# Fitting an antibody to a charged patch on RNA polymerase subunit rpabc3

How does an antibody grip a surface where acidic side chains and lysines sit among exposed hydrophobic groups? Covering the greasy parts is favorable, but each charge drawn out of water needs a new polar partner. This is the problem posed by a patch of strands and loops on rpabc3, a subunit of DNA-directed RNA polymerases I, II, and III from Dictyostelium discoideum.

Target sequence: MTSILFEDTFEVKEIDPDGKKFDRVSRFVCYSENYEMDLQIDIATHIYPLGHERFKMVLASSLNLDGSSDNSGSYDTNKPSLADKYDYVMYGKIFKYQKENSSSKVSVFASFGGLLVLLQGDPRYLPGIELDARIYLLIKKA

Starting antibody Fv: VH: QVQLVQSGAEVKKPGASVKVSCKASGYDFTSYFLHWVRQAPGQGLEWMGYIRAFFGLIKYNEKFRGKATMTSDTSASTAYMELSSLRSDDTAVYYCARDSRIKPGFAYWGQGTTVTVSS VL: DIVMTQSPSTLSASVGDRVTITCKASQDIKYKVAWYQQKPGKAPKLLISDASTLQSGVPSRFSGSGSGTEFTLTISSLQPDDFATYFCQQLLESPYTFGQGTKLEIK

Predicted structure:
């Protein structure tokens, strides 16, 4: 329960706005519904096709439903997990955390096996999001 | 209060270029798509493209690629559109407009900049 | 590119009339339609977003409906201020194309 660091529902605004650079990956530019977050996210679309759809995104420190730690970047398929509720799961690392000079917003940069994620918004809604933190990113269609 | 203020009317000869500005105030300029829309005399609206400054994104309607060049100065909260190699059919009113984040629609528009191209 | 086709192109009506303007999309655009009012010499004004959501400050006589490929803008009782040109726009995917417009004239 307390392993969830952030969740919101996102609207896809643009798909591959710079042109498609890789056949198996698309870049999505999104707005969030509740916390006014800006999101740019790379998704392996050959595995998880996603179009102009609403999706729920969760950032979590662990897939365990009881809130216990999981540092392996894999999950035990023999136990109930947070991943069971979602369609697409990535494990990665926050590699940059940057405060914007003229804004109260922060920019969070994460990498999930080379797939890039940029999340920008009010840090009050991103507690527990820190540089070098390892996180899970989970998506389901809303 | 959100406001978009555009540069004044321009009269140009064929072959010249023109640069239209759109100064934004009352919101975080980098956090919204800013669009350009043209309207030829007595005609409808045509979407030309957008800038999304935070992500460094610029996208053109292919009809205007090579004709229009869109840039921005985030420190001045100002977007620019330059039209090159002007022809008489580039005569139009050019608008900037800001999109809405969740529900689609351009809620805020500049007052428009009339560009007239005549021999 | 998604084509937005409006009908009618011109509509003559009297104060107090109920009018309906239709916009058809060349493919399914879900609810991603906006409606605008434009008066001569002025920028367009957003009336309706997301097919049916009335913008703040827009009179309740304006309403929008539809989904998928067919959308309508309705004015329940025309006022003198409503004589203008109306545009629909799809906002599903770029290029974010407009309908050709409907001119609403005093009869």
């Amino acid at each position: 329960m307390t392993s969830i660091l952030f969740e919101d529902t996102f609207e896809v605004k643009e798909i591959d706005p710079d042109g498609k650079k890789f056949d198996r990956v698309s870049r999505f530019v999104c707005y969030s519904e509740n916390y006014e977050m800006d999101l740019q996210i790379d998704i392996a679309t050959h595995i998880y096709p996603l179009g102009h759809e609403r999706f729920k995104m969760v950032l979590a420190s662990s897939l365990n439903l009881d809130g216990s730690s999981d540092n392996s970047g894999s999950y035990d398929t023999n136990k109930p997990s947070l991943a069971d509720k979602y369609d697409y799961v990535m494990y990665g690392k926050i590699f940059k955390y940057q405060k914007e000079n003229s804004s109260s917003k922060v920019s969070v940069f994460a990498s999930f096996g080379g797939l890039l994620v940029l999340l920008q918004g009010d840090p009050r809604y991103l507690p527990g999001i820190e540089l070098d933190a390892r996180i899970y990113l989970l998506i389901k269609k809303a | 209060q959100v406001q978009l203020v555009q540069s004044g009317a321009e009269v140009k000869k064929p072959g010249a270029s023109v640069k239209v500005s759109c100064k934004a105030s009352g919101y975080d300029f980098t956090s919204y798509f800013l669009h350009w829309v043209r309207q030829a005399p007595g005609q409808g609206l045509e979407w030309m493209g957008y800038i999304r400054a935070f992500f460094g994104l610029i996208k053109y309607n292919e009809k205007f690629r090579g004709k229009a060049t869109m840039t921005s100065d985030t420190s001045a909260s100002t977007a620019y559109m330059e039209l090159s190699s002007l022809r008489s059919d580039d005569t139009a009113v050019y608008y900037c407009a800001r999109d809405s984040r969740i529900k689609p629609g351009f809620a805020y528009w500049g007052q428009g900049t009339t560009v007239t191209v005549s021999s | 590119d998604i084509v937005m086709t409006q009908s009618p192109s011109t509509l003559s009506a009297s104060v107090g009339d109920r009018v309906t303007i239709t916009c058809k999309a060349s493919q399914d655009i879900k609810y991603k339609v906006a409606w605008y009012q434009q008066k001569p010499g002025k920028a367009p004004k957003l009336l309706i977003s997301d097919a049916s959501t009335l913008q703040s400050g827009v009179p309740s006589r304006f309403s929008g409906s539809g989904s998928g490929t067919e959308f309508t803008l309705t004015i329940s009782s025309l006022q003198p201020d409503d004589f203008a040109t109306y545009f629909c726009q799809q906002l599903l995917e770029s290029p974010y194309t407009f309908g050709q417009g409907t001119k609403l004239e005093i009869k």

Nothing here is measured: structures and binding outcomes alike are computed. Numbering runs sequentially along each chain and follows no antibody scheme. Binder residues carry VH or VL, and all others belong to the target. Each design is made from, and compared with, the best so far, called the baseline.

At the start, VH Phe33 and VH Phe55 cover the strands around target Val29, while VH Arg52 and VH Arg101 pair with Asp38. Both chains offer polar groups to Glu14, and VL also reaches target Glu11 and His52.

Design 1. VH Asp28Glu + VH Phe33Arg + VH Lys59Tyr is predicted to weaken binding severely. In the baseline, VH Phe33 in CDR-H1 lies against target Lys13, Glu14, Val29 and Tyr31, and VH Lys59 forms a salt bridge with Glu14. The mutant cannot be placed reliably, so its contacts are unknown. Putting a charge where a ring packed, while also removing an ion pair, is a plausible cause.

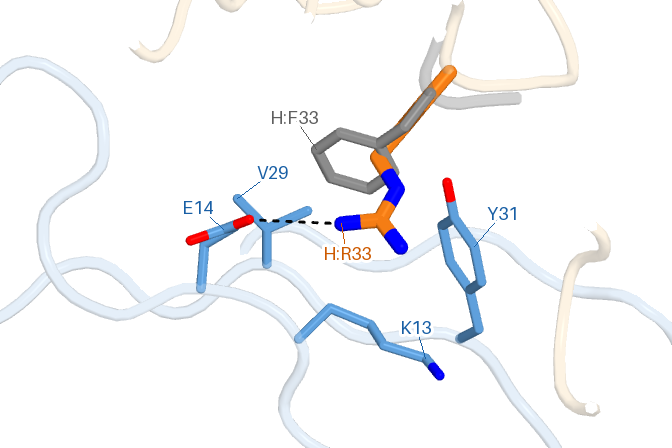
VH Phe33Arg, with the old side chain gray, the new one orange, and target Lys13, Glu14, Val29 and Tyr31 blue. Here and below, any dashes link polar atoms that lie close in one sampled model; the text follows the consensus of the predictions, so the two can differ.

Design 2. With VL Lys30Leu + VL Lys32Asn + VL Leu92Tyr, predicted affinity decreases sharply. Beforehand, VL Lys32 pairs with target Glu11, while VL Lys30 and VL Leu92 hold target His52. No dependable complex emerges afterward. A short, neutral asparagine cannot replace the salt bridge, though any of the mutations could contribute.

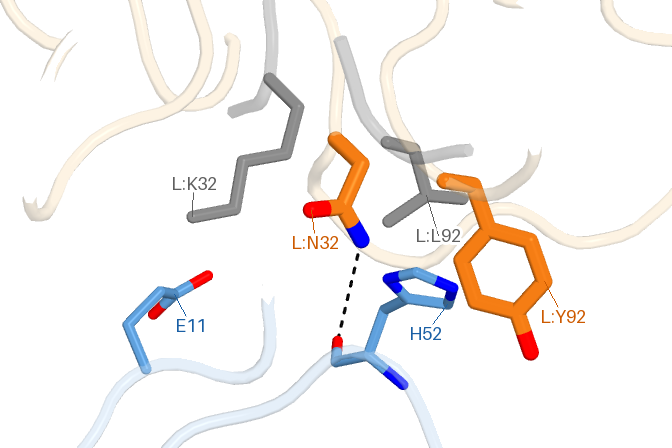
VL Leu92Tyr and VL Lys32Asn beside target Glu11 and His52.

Design 3. VH Ser100Asn + VH Pro104Asn + VH Phe106Tyr is predicted to boost binding. None of these CDR-H3 positions has a lasting target contact beforehand, and only VH Asn104 acquires one, a hydrogen bond to Lys13. Nearby, VH Ile102 and VL Tyr31 pick up Glu11. An amide probably suits this charged strand better than proline does, although the other mutations may help shape the loop. All three enter the baseline.

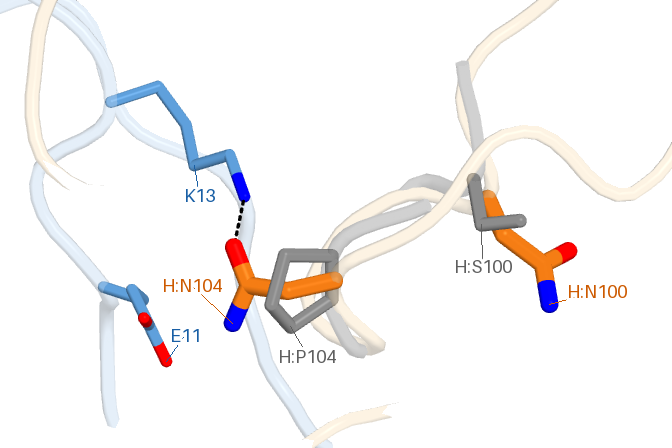
VH Pro104Asn and VH Ser100Asn with target Glu11 and Lys13.

Design 4. Under VH Phe33Leu + VH Ile102Glu + VL Ser94His, the modelled interface deteriorates greatly. VH Leu33 only grazes target Tyr31, giving up the ring's broad coverage. VH Glu102 keeps its predecessor's packing and adds a backbone hydrogen bond to Arg54, but brings negative charge beside Glu11 and Glu33. VL His94 still bonds to Glu14. Lost packing and charge repulsion are the likeliest explanations.

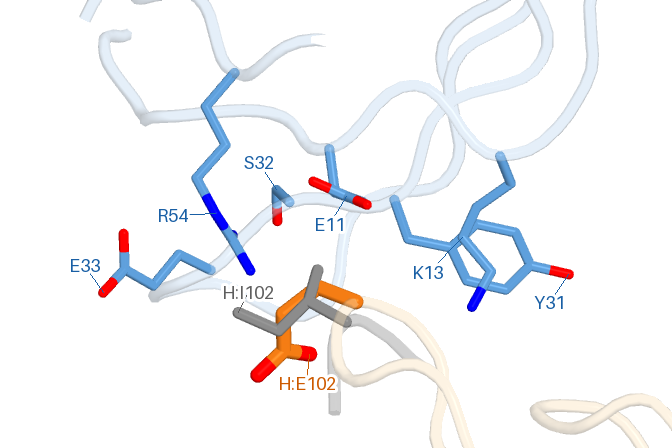
VH Ile102Glu among target Glu11, Tyr31, Glu33 and Arg54.

Design 5. VH Ala107Gly + VL Lys30Leu + VL Tyr96Phe leaves predicted affinity about level. VL Leu30 trades a hydrogen bond to the backbone of target His52 for packing against His52 and Glu53. VL Phe96, lacking a hydroxyl, loses the bonds to Lys13 and Glu14, while VH position 107 stays out of steady contact. Gains and losses may cancel, and the baseline stands.

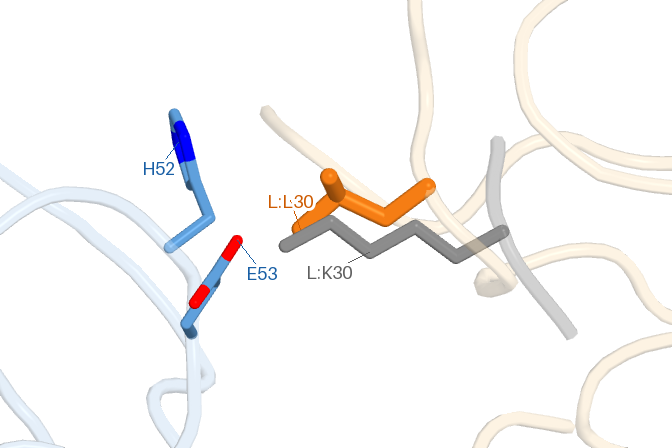
VL Lys30Leu next to target His52 and Glu53.

Design 6. The variant VH Tyr32Val + VH Arg101Phe + VL Ser94Tyr is expected to be a far weaker binder. In the baseline, VH Arg101 pairs with Asp38 and donates hydrogen bonds to the backbone of Glu36 and Met37, neither of which a phenyl ring can do. Tyrosine may also crowd the spot where VL Ser94 meets Glu14. These remain inferences, since the mutant has no trustworthy bound structure.

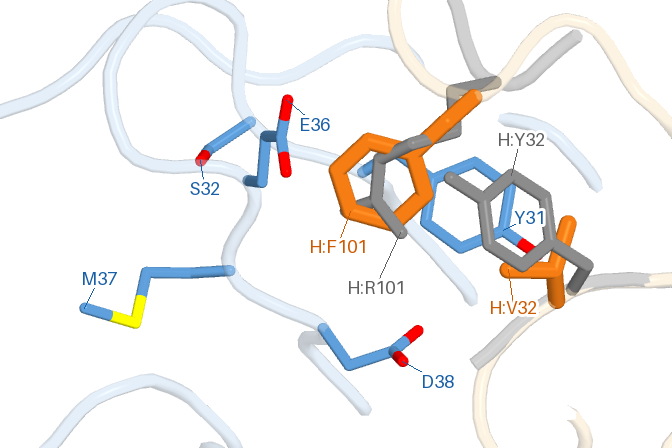
VH Arg101Phe and VH Tyr32Val with target Tyr31, Glu36, Met37 and Asp38.

Design 7. Predicted binding hardly moves with VH Arg52His + VH Phe54Leu + VH Asn104His. In CDR-H2, VH His52 exchanges the Asp38 salt bridge for a hydrogen bond to target Tyr31, and VH Leu54 still reaches Gln120. VH His104 rests on Glu11 and releases Lys13, which now pairs with VH Asp99. This looks like an even trade, and nothing is kept.

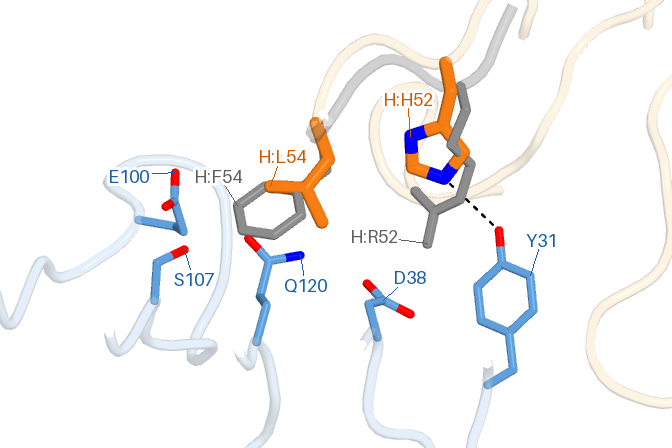
VH Phe54Leu and VH Arg52His near target Tyr31, Asp38, Ser107 and Gln120.

Design 8. VH Arg52His + VL Lys30Arg + VL Thr53Ser is expected to bind about as well as the baseline, which stays. VH His52 again finds target Tyr31, suggesting that the salt bridge from this position is replaceable. VL Arg30 leans on Glu53 in place of bonding to target His52, and VL position 53 has no persistent contact either way.

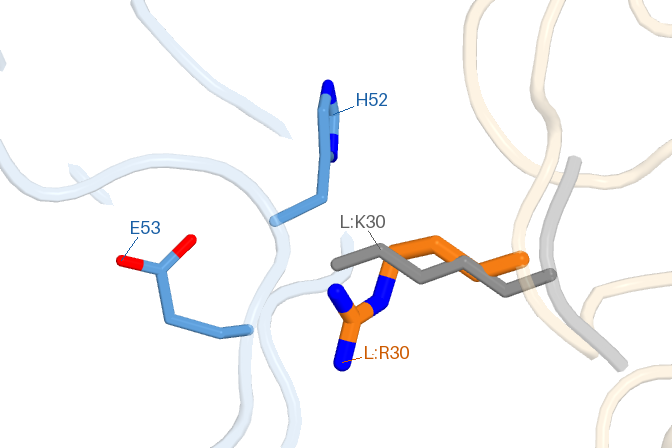
VL Lys30Arg alongside target His52 and Glu53.

Design 9. VH Arg52His + VH Asn104His + VL Tyr96Phe is predicted to strengthen binding slightly. The histidines make the same exchanges as in design 7, and VL Phe96 packs against Glu14 without tyrosine's hydrogen bonds. VH Ser31 gains bonds to target Tyr31 and Gln120, while VH Phe33 loses some contact. Each mutation has already appeared in a neutral design, and the contacts do not clearly explain this combination's edge. It becomes the baseline.

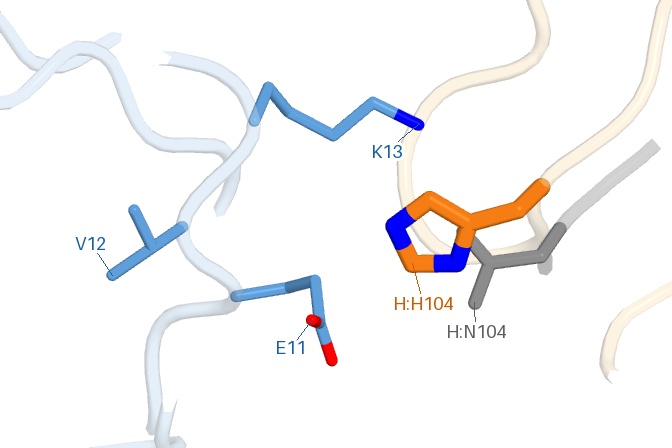
VH Asn104His beside target Glu11, Val12 and Lys13.

Design 10. VH Tyr32Val + VH His52Leu + VH Phe54Leu is predicted to diminish binding a little. VH Leu52 cannot supply histidine's hydrogen bond to target Tyr31, VH Leu54 covers less surface than the ring, and VH Ser31 loses its bonds to Asp38, Lys105 and Gln120. VH position 32 remains peripheral. The mild cost suggests that VH Tyr32Val is not the main problem in design 6.

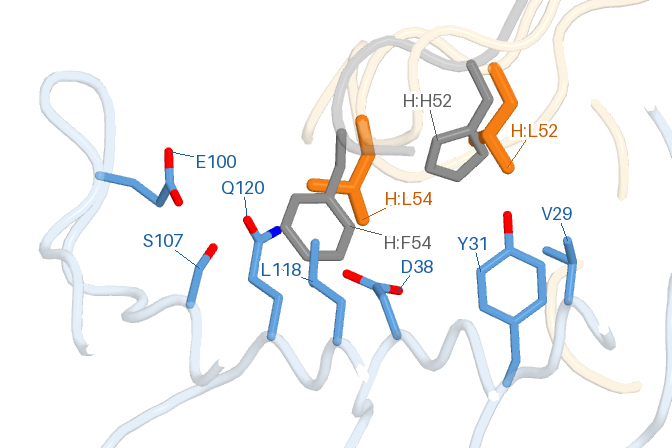
VH Phe54Leu and VH His52Leu with target Val29, Tyr31, Asp38 and Gln120.

Design 11. After VH Lys103Glu + VL Lys32Tyr + VL Phe96Tyr, predicted affinity is essentially unchanged. VL Tyr32 replaces the Glu11 salt bridge with a hydrogen bond and lies against target His52, so a charge seems optional here. VL Tyr96 recovers its bonds to Lys13 and Glu14, but VH Glu103 loses a backbone bond to Lys13. The baseline holds.

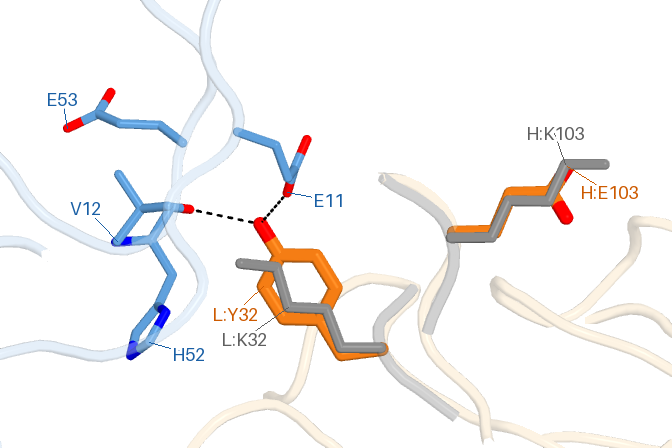
VL Lys32Tyr and VH Lys103Glu with target Glu11, Val12, His52 and Glu53.

Design 12. VH Ser31Tyr + VH Lys103Trp + VL Phe96Tyr makes the modelled interface neither better nor worse. VH Tyr31 gives up serine's side-chain hydrogen bonds and packs against Gln120, while the restored bonds of VL Tyr96 may compensate. VH Trp103 keeps the backbone bond to Lys13 despite its bulk. None of these is carried forward.

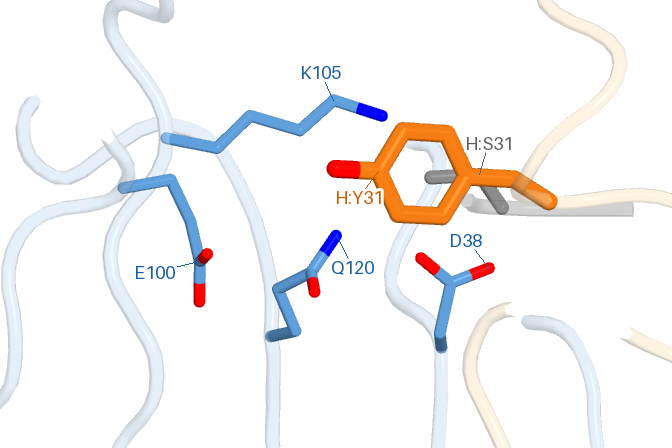
VH Ser31Tyr among target Asp38, Glu100, Lys105 and Gln120.

Design 13. With VH Asn100Leu + VH His104Asn + VL Phe96Tyr, predicted binding stays much the same, and the baseline is retained. VH Asn104 bonds to both Glu11 and Lys13, and VL Tyr96 regains its polar partners. Against that, VH Leu100 loses a backbone bond to Lys13 and VL Ser94 lets go of Glu14, possibly offsetting the gains.

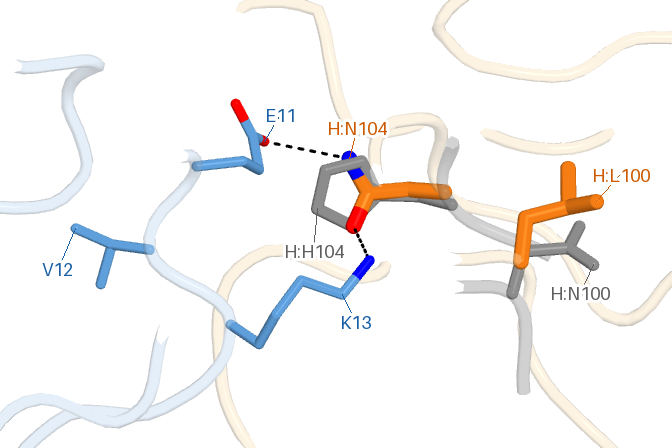
VH His104Asn and VH Asn100Leu near target Glu11, Val12 and Lys13.

Design 14. VH Lys103Thr + VL Lys32Tyr + VL Phe96Tyr has little effect on predicted affinity and is set aside. VH Thr103 preserves the backbone bond to Lys13, and VL Tyr96 bonds to Glu14. VL Tyr32 holds target His52 but has no bond to Glu11, a further sign that this salt bridge can be traded for other contacts.

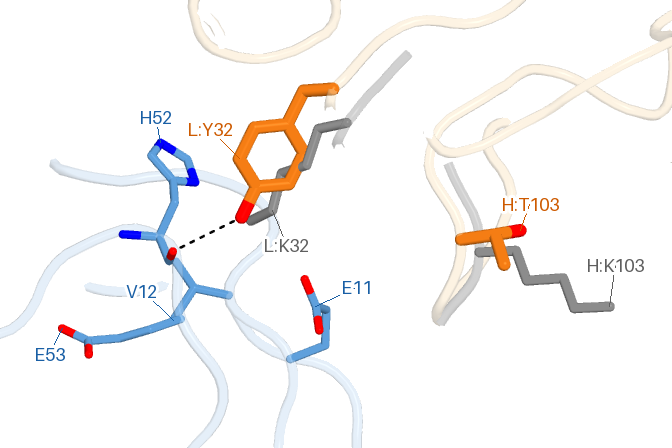
VL Lys32Tyr and VH Lys103Thr with target Glu11, Val12, His52 and Glu53.

Design 15. With VH His104Asn + VL Lys30Leu + VL Gln55Glu, predicted affinity increases slightly. Where histidine only rested on Glu11, VH Asn104 hydrogen-bonds to Glu11 and Lys13, as suits an amide that can both donate and accept. VL Leu30 extends the packing at target His52 to Glu53, while VL Glu55 makes no stable contact. No mutation can be credited alone, and all three are kept.

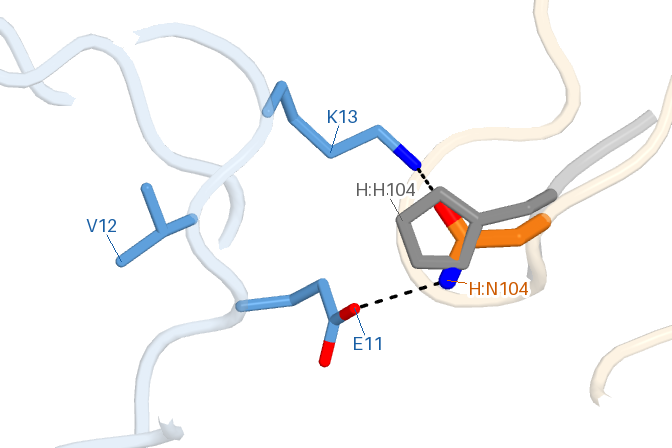
VH His104Asn beside target Glu11, Val12 and Lys13.

Design 15 is the best overall and is expected to be a far stronger binder than the start, with a confidently modelled interface. Its net changes are VH Arg52His + VH Ser100Asn + VH Pro104Asn + VH Phe106Tyr + VL Lys30Leu + VL Gln55Glu + VL Tyr96Phe.

Final sequence: VH: QVQLVQSGAEVKKPGASVKVSCKASGYDFTSYFLHWVRQAPGQGLEWMGYIHAFFGLIKYNEKFRGKATMTSDTSASTAYMELSSLRSDDTAVYYCARDNRIKNGYAYWGQGTTVTVSS VL: DIVMTQSPSTLSASVGDRVTITCKASQDILYKVAWYQQKPGKAPKLLISDASTLESGVPSRFSGSGSGTEFTLTISSLQPDDFATYFCQQLLESPFTFGQGTKLEIK

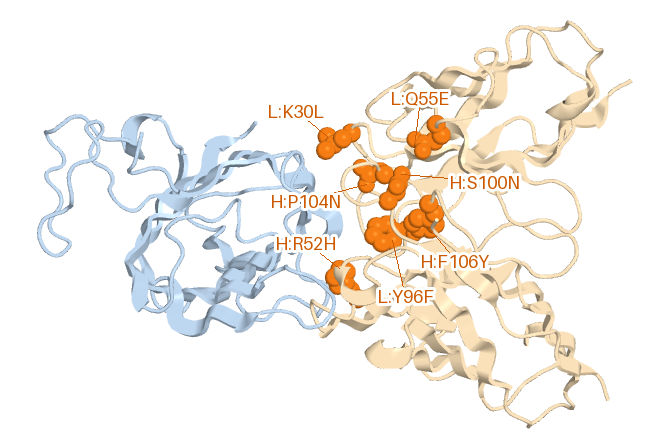
The whole final complex, with the target pale blue, the binder pale orange and side chains that differ from the start as orange spheres.

For this target, the predictions favor an aromatic core surrounded by polar partners for the charges. VH Phe33 and VH Phe55 cover the strands around target Val29 and Tyr31, VH Arg101 ties Asp38 to the neighboring loop backbone, and uncharged VH Ile102 lies against Glu11 and Glu33. The best model adds compact hydrogen-bonding side chains: histidine at VH 52 for target Tyr31, asparagine at VH 104 for Glu11 and Lys13, and the original serine at VL 94, which shares Glu14 with VH Tyr50 and VH Lys59.

There is more freedom at VH 103, VL 30 and VL 96, and VL 32 accepts lysine or tyrosine. The predictions argue against removing the ring at VH 33 or the arginine at VH 101, placing an acid at VH 102, enlarging VL 94, or shortening VL 32 while enlarging VL 92. Each of these warnings comes from mutations made together, so individual blame remains uncertain.